The target is a histidine-containing phosphotransfer protein from Anisodus tanguticus.

Target sequence: MDKSALKQQQFDRIKSLEDEGLVDCYFRLSYSMKEDHGPSFFLDLVLNFLHDARTVMQHMATALESPVVNFDVLNGHCIKLKGGSSCIGACKIAKECYVFIRAIDNKSKDGCLQALRNIKREYHDLQSKLESVIQLEKEIVTAESSKS

Starting minibinder: SREELMNQPKVQRYIRELKRIFRDFARSPGGSSPANIKGAATIWQYAMQVLAGDVDREEVEDLKQRIREVAEANPALAGLARKVVALIDRFMQ

The predicted pose of the binder on its target:
Amino acid sequence: MDKSALKQQQFDRIKSLEDEGLVDCYFRLSYSMKEDHGPSFFLDLVLNFLHDARTVMQHMATALESPVVNFDVLNGHCIKLKGGSSCIGACKIAKECYVFIRAIDNKSKDGCLQALRNIKREYHDLQSKLESVIQLEKEIVTAESSKS
Amino acid sequence: SREELMNQPKVQRYIRELKRIFRDFARSPGGSSPANIKGAATIWQYAMQVLAGDVDREEVEDLKQRIREVAEANPALAGLARKVVALIDRFMQ
């Protein structure tokens, strides 16, 4: 496929994610970086986020399995996830992180568990929807290295 | 709103300078290396977290330290990391 057509397809897909509310203007900012930053920069931003968020969610789940919940540890993990989500523009995940923080403030283990379930749901929805964006970026990077 | 926060003059100045720093790195001799691009992406992500709006000074110091650690693991990123940390310091003044 022509790389101009691939880039238009990717832009349209990103626009669709933004219209659906899964990402916000910070994701567009991240996308804009690819024009100046060599092959795969945007791809690495997206993959770094997905990897780090999964790791932090695993740490949150582990901390909630403790017989005595350490809410300070949970707060540290959740702040990391909120920061990463806000940075990339994963606004639905960031919103659920605020719900988690409110549950921490209330010292509510059940509230944290529910918010973590919601965080995981929003993560998997975004990850699924980003698969086409990731695949298109890989194809664009390949096309640029073989034909530019 | 987050779009309103992004449009604040101070935030726009930070983003503009951050983009310039990263553009210069991308055009440098090491800027197209896959390993260096990975590290640069990590530094970008930490630098953008400074703009979260509810980040306190302790979190900013942690973000700066994480940026330094990326450069310690990959010396090709030392110049980039130094410039980004300096920008963060100016933003926090």

Every structure and every effect on binding here comes from computational prediction, and none has been measured.

## Round 1: Position 6

We begin with M6Y, in the binder's first helix, and get a predicted gain. Met6 lies against the target's Cys25, Tyr26 and Leu29. Tyrosine stays with Cys25 and Tyr26, while the binder's Lys19 takes over at Leu29. A broad, rigid ring may cover this patch better than a flexible methionine. This design becomes our template, the one the next mutations are made on.

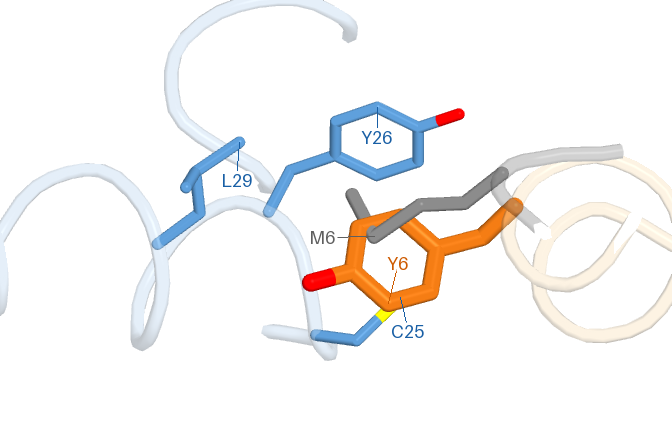
M6Y beside the target's Cys25, Tyr26 and Leu29, with the old side chain gray, the new one orange and target residues blue. Dashes in these pictures mark polar contacts in a single prediction; the text counts only contacts that most of the models share.

## Round 2: Positions 2 and 38

R2N+K38R is computed to be unfavorable. In helix 1, Arg2 forms a salt bridge with the target's Asp24, which asparagine reduces to a neutral hydrogen bond. In helix 3, Lys38 pairs with the target's Asp44, but arginine only grazes it. Weaker charge pairing could explain the loss, though we cannot divide the blame. The template stays.

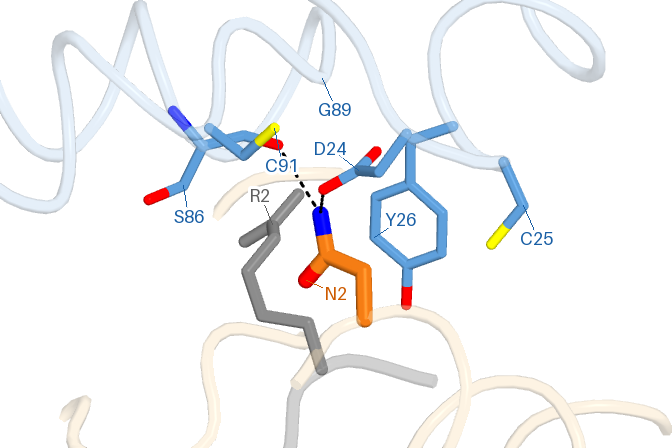
R2N with the target's Asp24, Tyr26 and Ser86.

## Round 3: Positions 52 and 59

With A52F+E59R, computed binding goes up. Ala52, in helix 3, has no stable contact, whereas phenylalanine reaches the target's Tyr26, Ser86 and Cys87. In helix 4, Glu59 hardly meets the target's Ile79, and arginine settles against it. The binder's Arg2 and Tyr6 also gain backbone hydrogen bonds with Tyr26, although its Asp54 loses a bond to the target's Tyr98.

Both new side chains plausibly help by covering more surface, but neither is tested alone. We carry both into the new template.

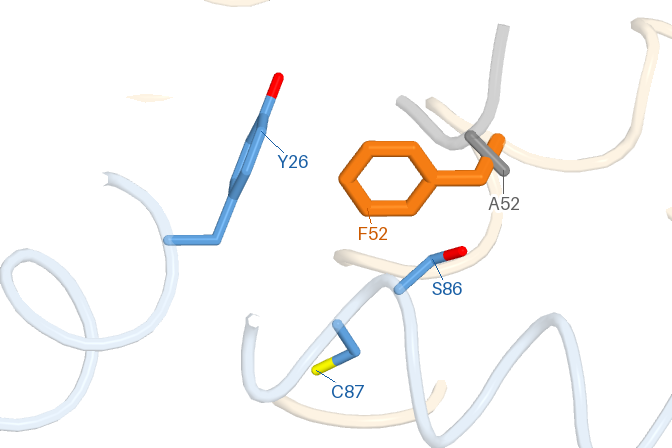
A52F with the target's Tyr26, Ser86 and Cys87.

## Round 4: Positions 37 and 48

I37K+M48L, both in helix 3, is predicted to bind more weakly. Ile37 rests on the target's Ser40 and Phe41, which lysine merely skims. Met48 spans the target's Tyr26, Leu29 and Cys87, and the shorter leucine misses Tyr26. The binder's Trp44 also loses touch with the target's Phe41. Thinner nonpolar packing is a likely cause, and we drop the pair.

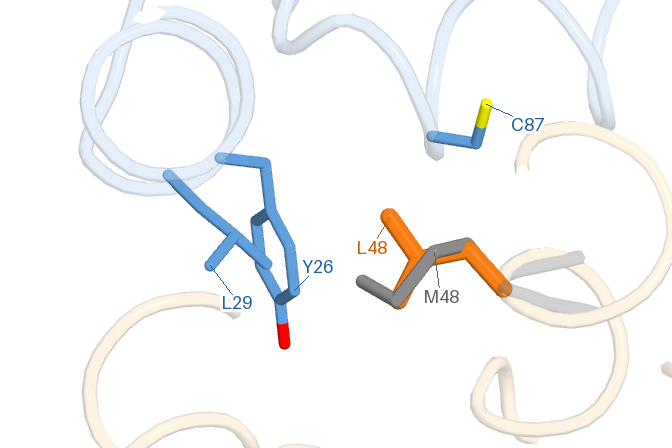
M48L with the target's Tyr26, Leu29 and Cys87.

## Round 5: Positions 19 and 23

K19I+R23E, in helix 2, brings a large predicted loss. In the template, Lys19 lies along the target's Leu29 and Met33, and Arg23 lies against its Asp36. The variant cannot be placed reliably on the target, so we have no new contacts to read. Glutamate might repel Asp36, and branched isoleucine might fit poorly where lysine stretches out, but these are guesses. Neither is kept.

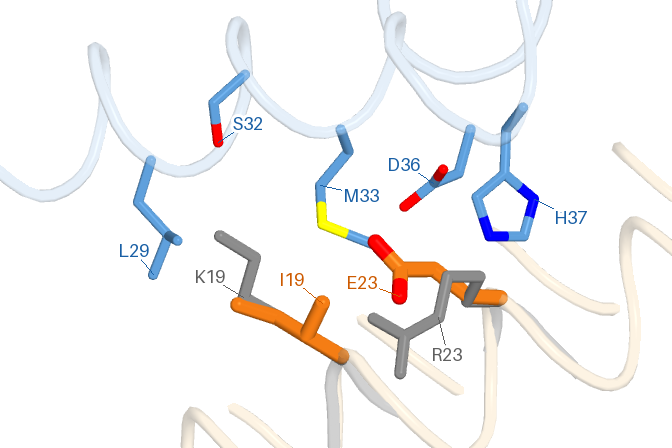
K19I+R23E laid onto the template's pose, with the target's Leu29, Met33 and Asp36.

## Round 6: Positions 44 and 59

W44L+R59Y is predicted to impair binding severely. Look at how much Trp44 covers from helix 3: the target's Leu29, Met33, Phe41 and Leu45. Leucine reaches only Met33 and Phe41. Tyrosine at binder position 59, meanwhile, preserves arginine's contact with the target's Ile79. I suspect the missing tryptophan ring leaves this hydrophobic patch underfilled, although the lost charge at 59 could also matter. We keep the template.

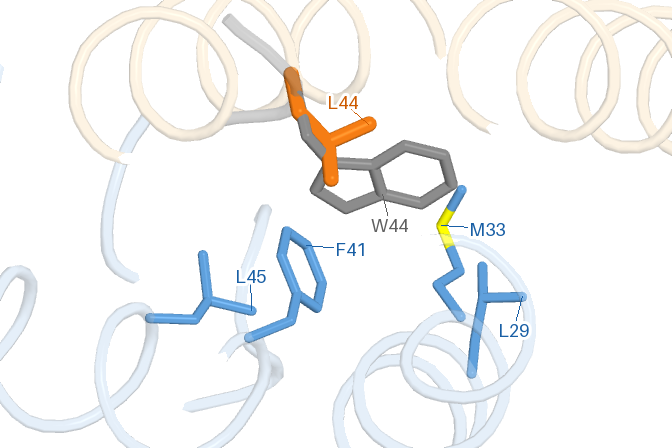
W44L with the target's Leu29, Met33, Phe41 and Leu45.

## Round 7: Position 37

On its own, I37R sends computed binding down. Arginine leaves isoleucine's place on the target's Ser40 and Phe41 and leans on its His37 instead. The binder's Phe22 loses its backbone hydrogen bond with that histidine. Together with the earlier lysine, this suggests that Phe41 suits a compact nonpolar partner better than a long, charged one. Ile37 stays.

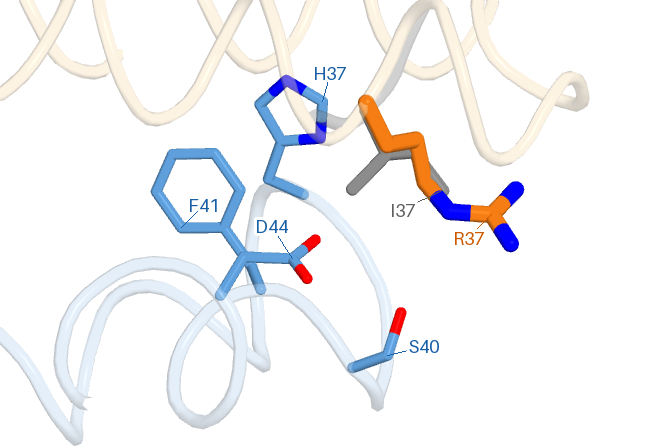
I37R with the target's His37, Ser40 and Phe41.

## Round 8: Position 38

K38R alone leaves predicted binding essentially unchanged. Lysine and arginine both sit against the target's Asp44, and both offer it a positive charge. This points toward R2N as the trouble in round 2, though the template has changed since then. We retain lysine.

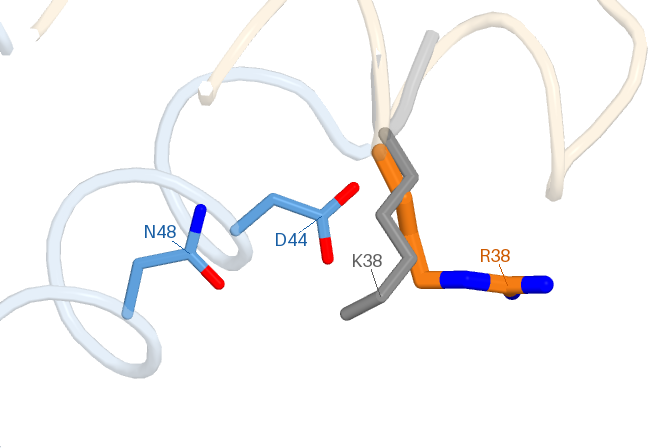
K38R with the target's Asp44 and Asn48.

## Round 9: Positions 5 and 27

L5Y+R27M is computed to be strongly unfavorable. In helix 1, leucine and tyrosine alike just brush the target's Tyr26. In helix 2, Arg27 has a marginal contact with the target's Asp36, and methionine has no lasting partner. Elsewhere, the binder's Arg2 loses hydrogen bonds with the target's Tyr26 and Ser86, and its Arg59 leaves Ile79. The contacts don't really explain so large a drop. We discard both mutations.

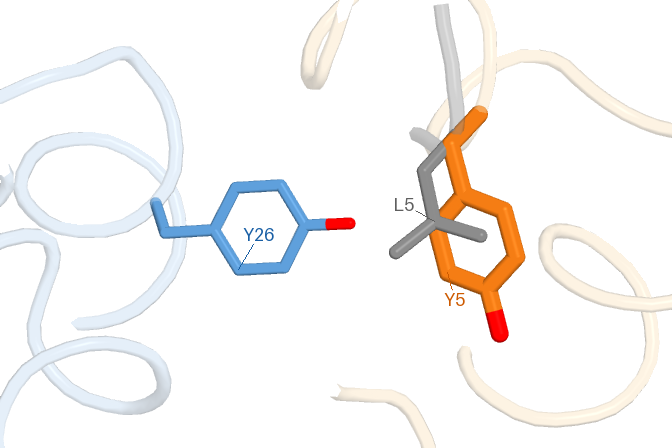
L5Y with the target's Tyr26.

## Round 10: Positions 27 and 45

For R27K+Q45R, we see a predicted loss. Lys27 gives up arginine's faint contact with the target's Asp36. Gln45, in helix 3, hydrogen bonds to the target's Asn48 and the backbone of its Leu45. Arginine keeps the packing against Leu45 and Cys87, but trades those bonds for a salt bridge with the target's Asp52. A new salt bridge may not repay the loss of well-placed hydrogen bonds. The template stands.

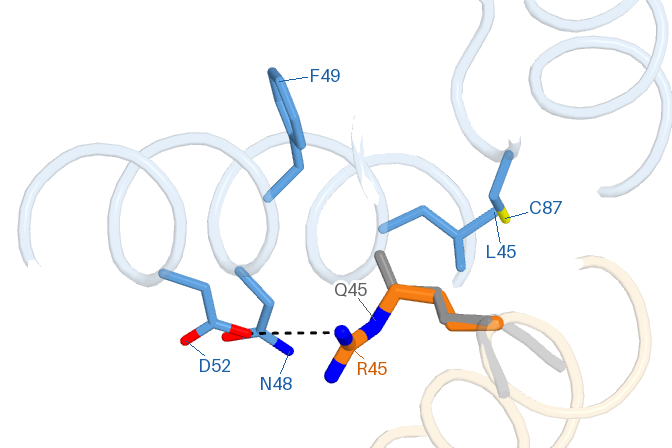
Q45R with the target's Leu45, Asn48, Asp52 and Cys87.

## Round 11: Positions 3 and 52

With E3Y+F52Y, the binder is predicted to bind more weakly. Glu3, in helix 1, scarcely reaches the target's Cys25, while tyrosine contacts its Asp24 and Cys25 and hydrogen bonds to Glu18. Tyr52 keeps phenylalanine's packing and adds hydrogen bonds to the target backbone at Ser86 and Cys87. The binder's Arg2 and Tyr6, however, lose their backbone bonds with the target's Tyr26.

So added contacts need not help. Stripping water from the new hydroxyls may cost more than they return, but the cause is unclear. We keep neither.

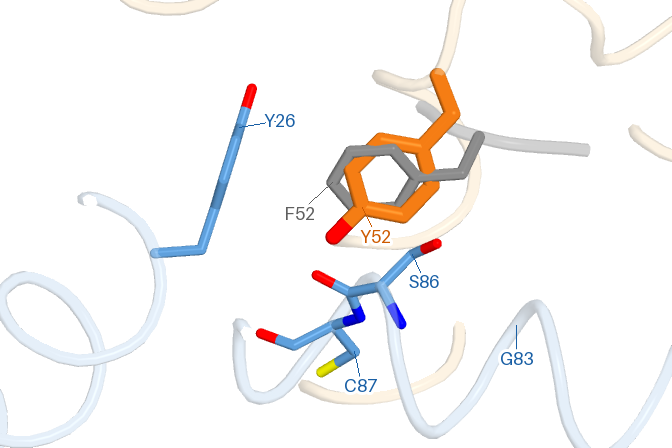
F52Y with the target's Tyr26, Ser86 and Cys87.

## Round 12: Position 90

R90K makes no real difference to computed binding. This position is in helix 5, and neither side chain holds a contact with the target. That fits a swap that preserves charge away from the interface. Arginine remains.

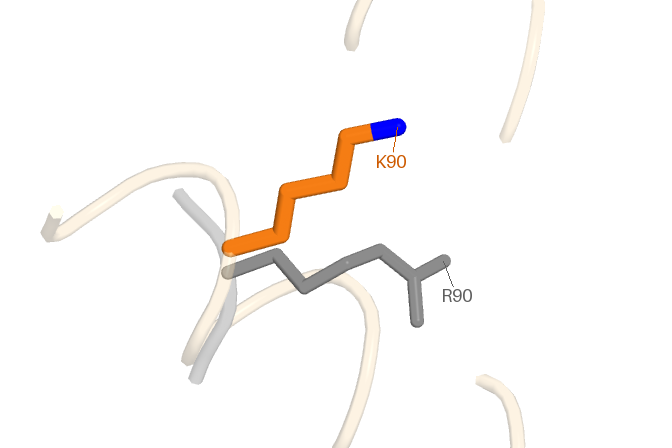
R90K, with no target residue near enough to be drawn.

## Round 13: Positions 27 and 48

R27S+M48I is computed to be about neutral. Serine lets go of the target's Asp36, and isoleucine keeps methionine's contacts with the target's Tyr26 and Cys87 but misses Leu29. Neighbors may compensate, since the binder's Tyr6 now reaches Leu29 and its Lys19 reaches Ser32 and Asp36.

Notice that Arg2 loses the same hydrogen bonds as in round 9, so that loss alone is unlikely to explain the earlier drop. Arg27 also looks dispensable here. The template is unchanged.

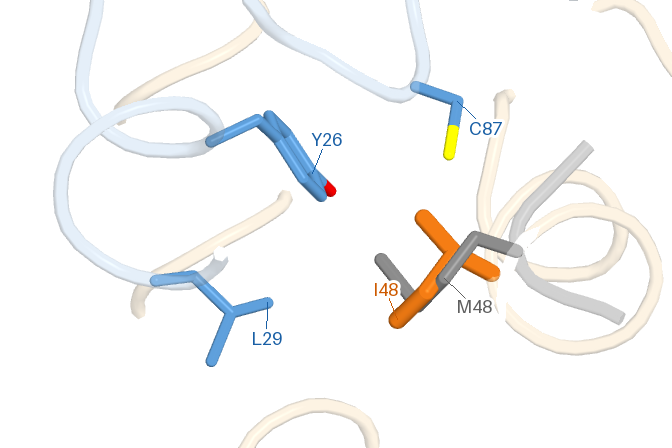
M48I with the target's Tyr26, Leu29 and Cys87.

## Round 14: Position 45

Q45L is predicted to impair binding. Like glutamine, leucine fits against the target's Leu45 and Cys87, but its side chain cannot hydrogen bond to Asn48 or the Leu45 backbone. Arginine lost these same bonds in round 10, and here the mutation is isolated. I infer that glutamine's amide matters beyond the space it fills. We keep Gln45.

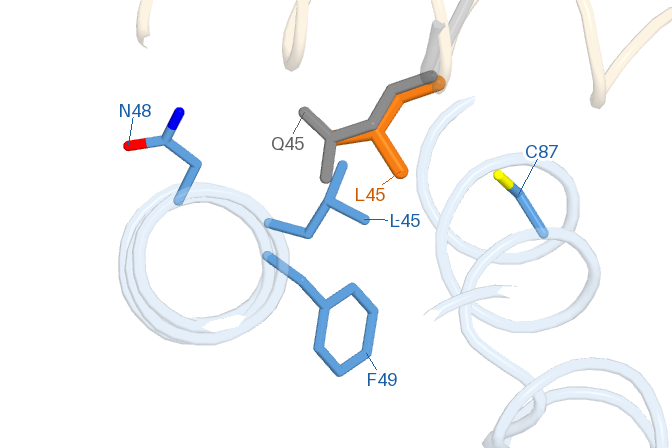
Q45L with the target's Leu45, Asn48 and Cys87.

## Round 15: Positions 49 and 59

Computed binding goes down with Q49E+R59Q. In helix 3, glutamate sits on the target's Gly83 just as Gln49 does, while the shorter Gln59 nearly loses the target's Ile79. The binder's Gln45 also comes away from the target's Leu45 and Asn48. The new negative charge may disturb that neighbor, or the reduced reach at 59 may be responsible. Neither mutation is carried forward.

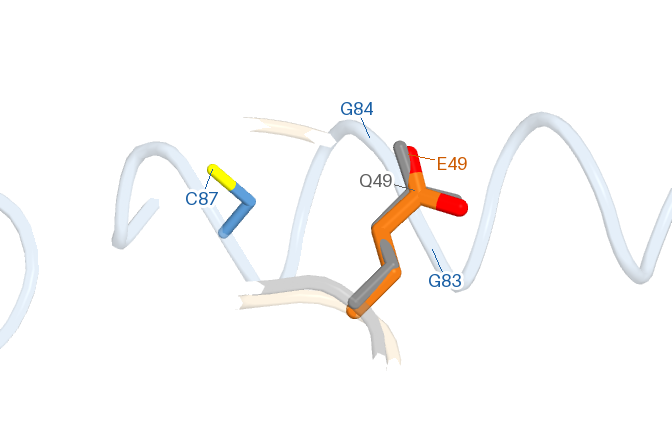
Q49E with the target's Gly83, Gly84 and Cys87.

## What this target wants

The best design is the template from round 3, carrying M6Y+A52F+E59R. It shows a large predicted gain over the start, and its interface is modelled with confidence.

Final sequence: SREELYNQPKVQRYIRELKRIFRDFARSPGGSSPANIKGAATIWQYAMQVLFGDVDRERVEDLKQRIREVAEANPALAGLARKVVALIDRFMQ

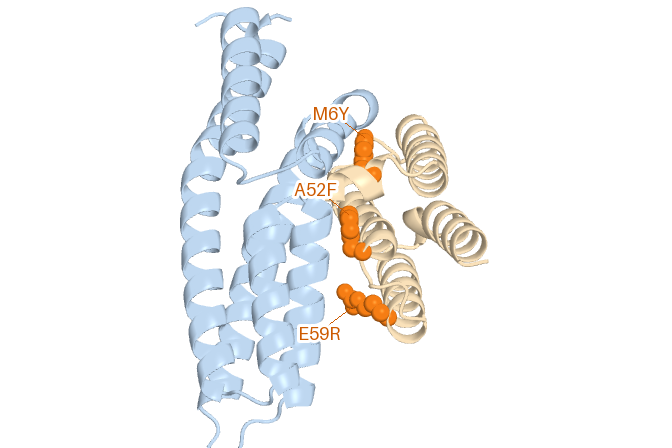
The final complex, with the target pale blue, the binder pale orange, and the side chains from M6Y, A52F and E59R as orange spheres.

The predictions favor broad nonpolar coverage. Binder Trp44 spans the target's Leu29, Met33, Phe41 and Leu45, with a compact, hydrophobic Ile37 also on Phe41. Around the target's Tyr26, they favor aromatic rings at binder positions 6 and 52, with methionine or perhaps isoleucine at 48.

Among polar residues, the clearest preference is binder Gln45, hydrogen bonded to the target's Asn48 and Leu45 backbone. Positive side chains appear to suit the acidic edge: Arg2 at the target's Asp24, Arg23 at Asp36, and lysine or arginine at 38 beside Asp44. Long side chains also seem worth keeping in the binder's Lys19 and Arg59. The evidence for positions 2, 19, 23, 44, 48, 52 and 59 comes only from paired mutations.

The predictions argue against a long, charged residue at binder position 37, against giving up the amide at 45 and, more tentatively, against shrinking Trp44 or placing an acid opposite the target's Asp36. They favor preserving well-fitted packing and hydrogen bonds over simply adding contacts.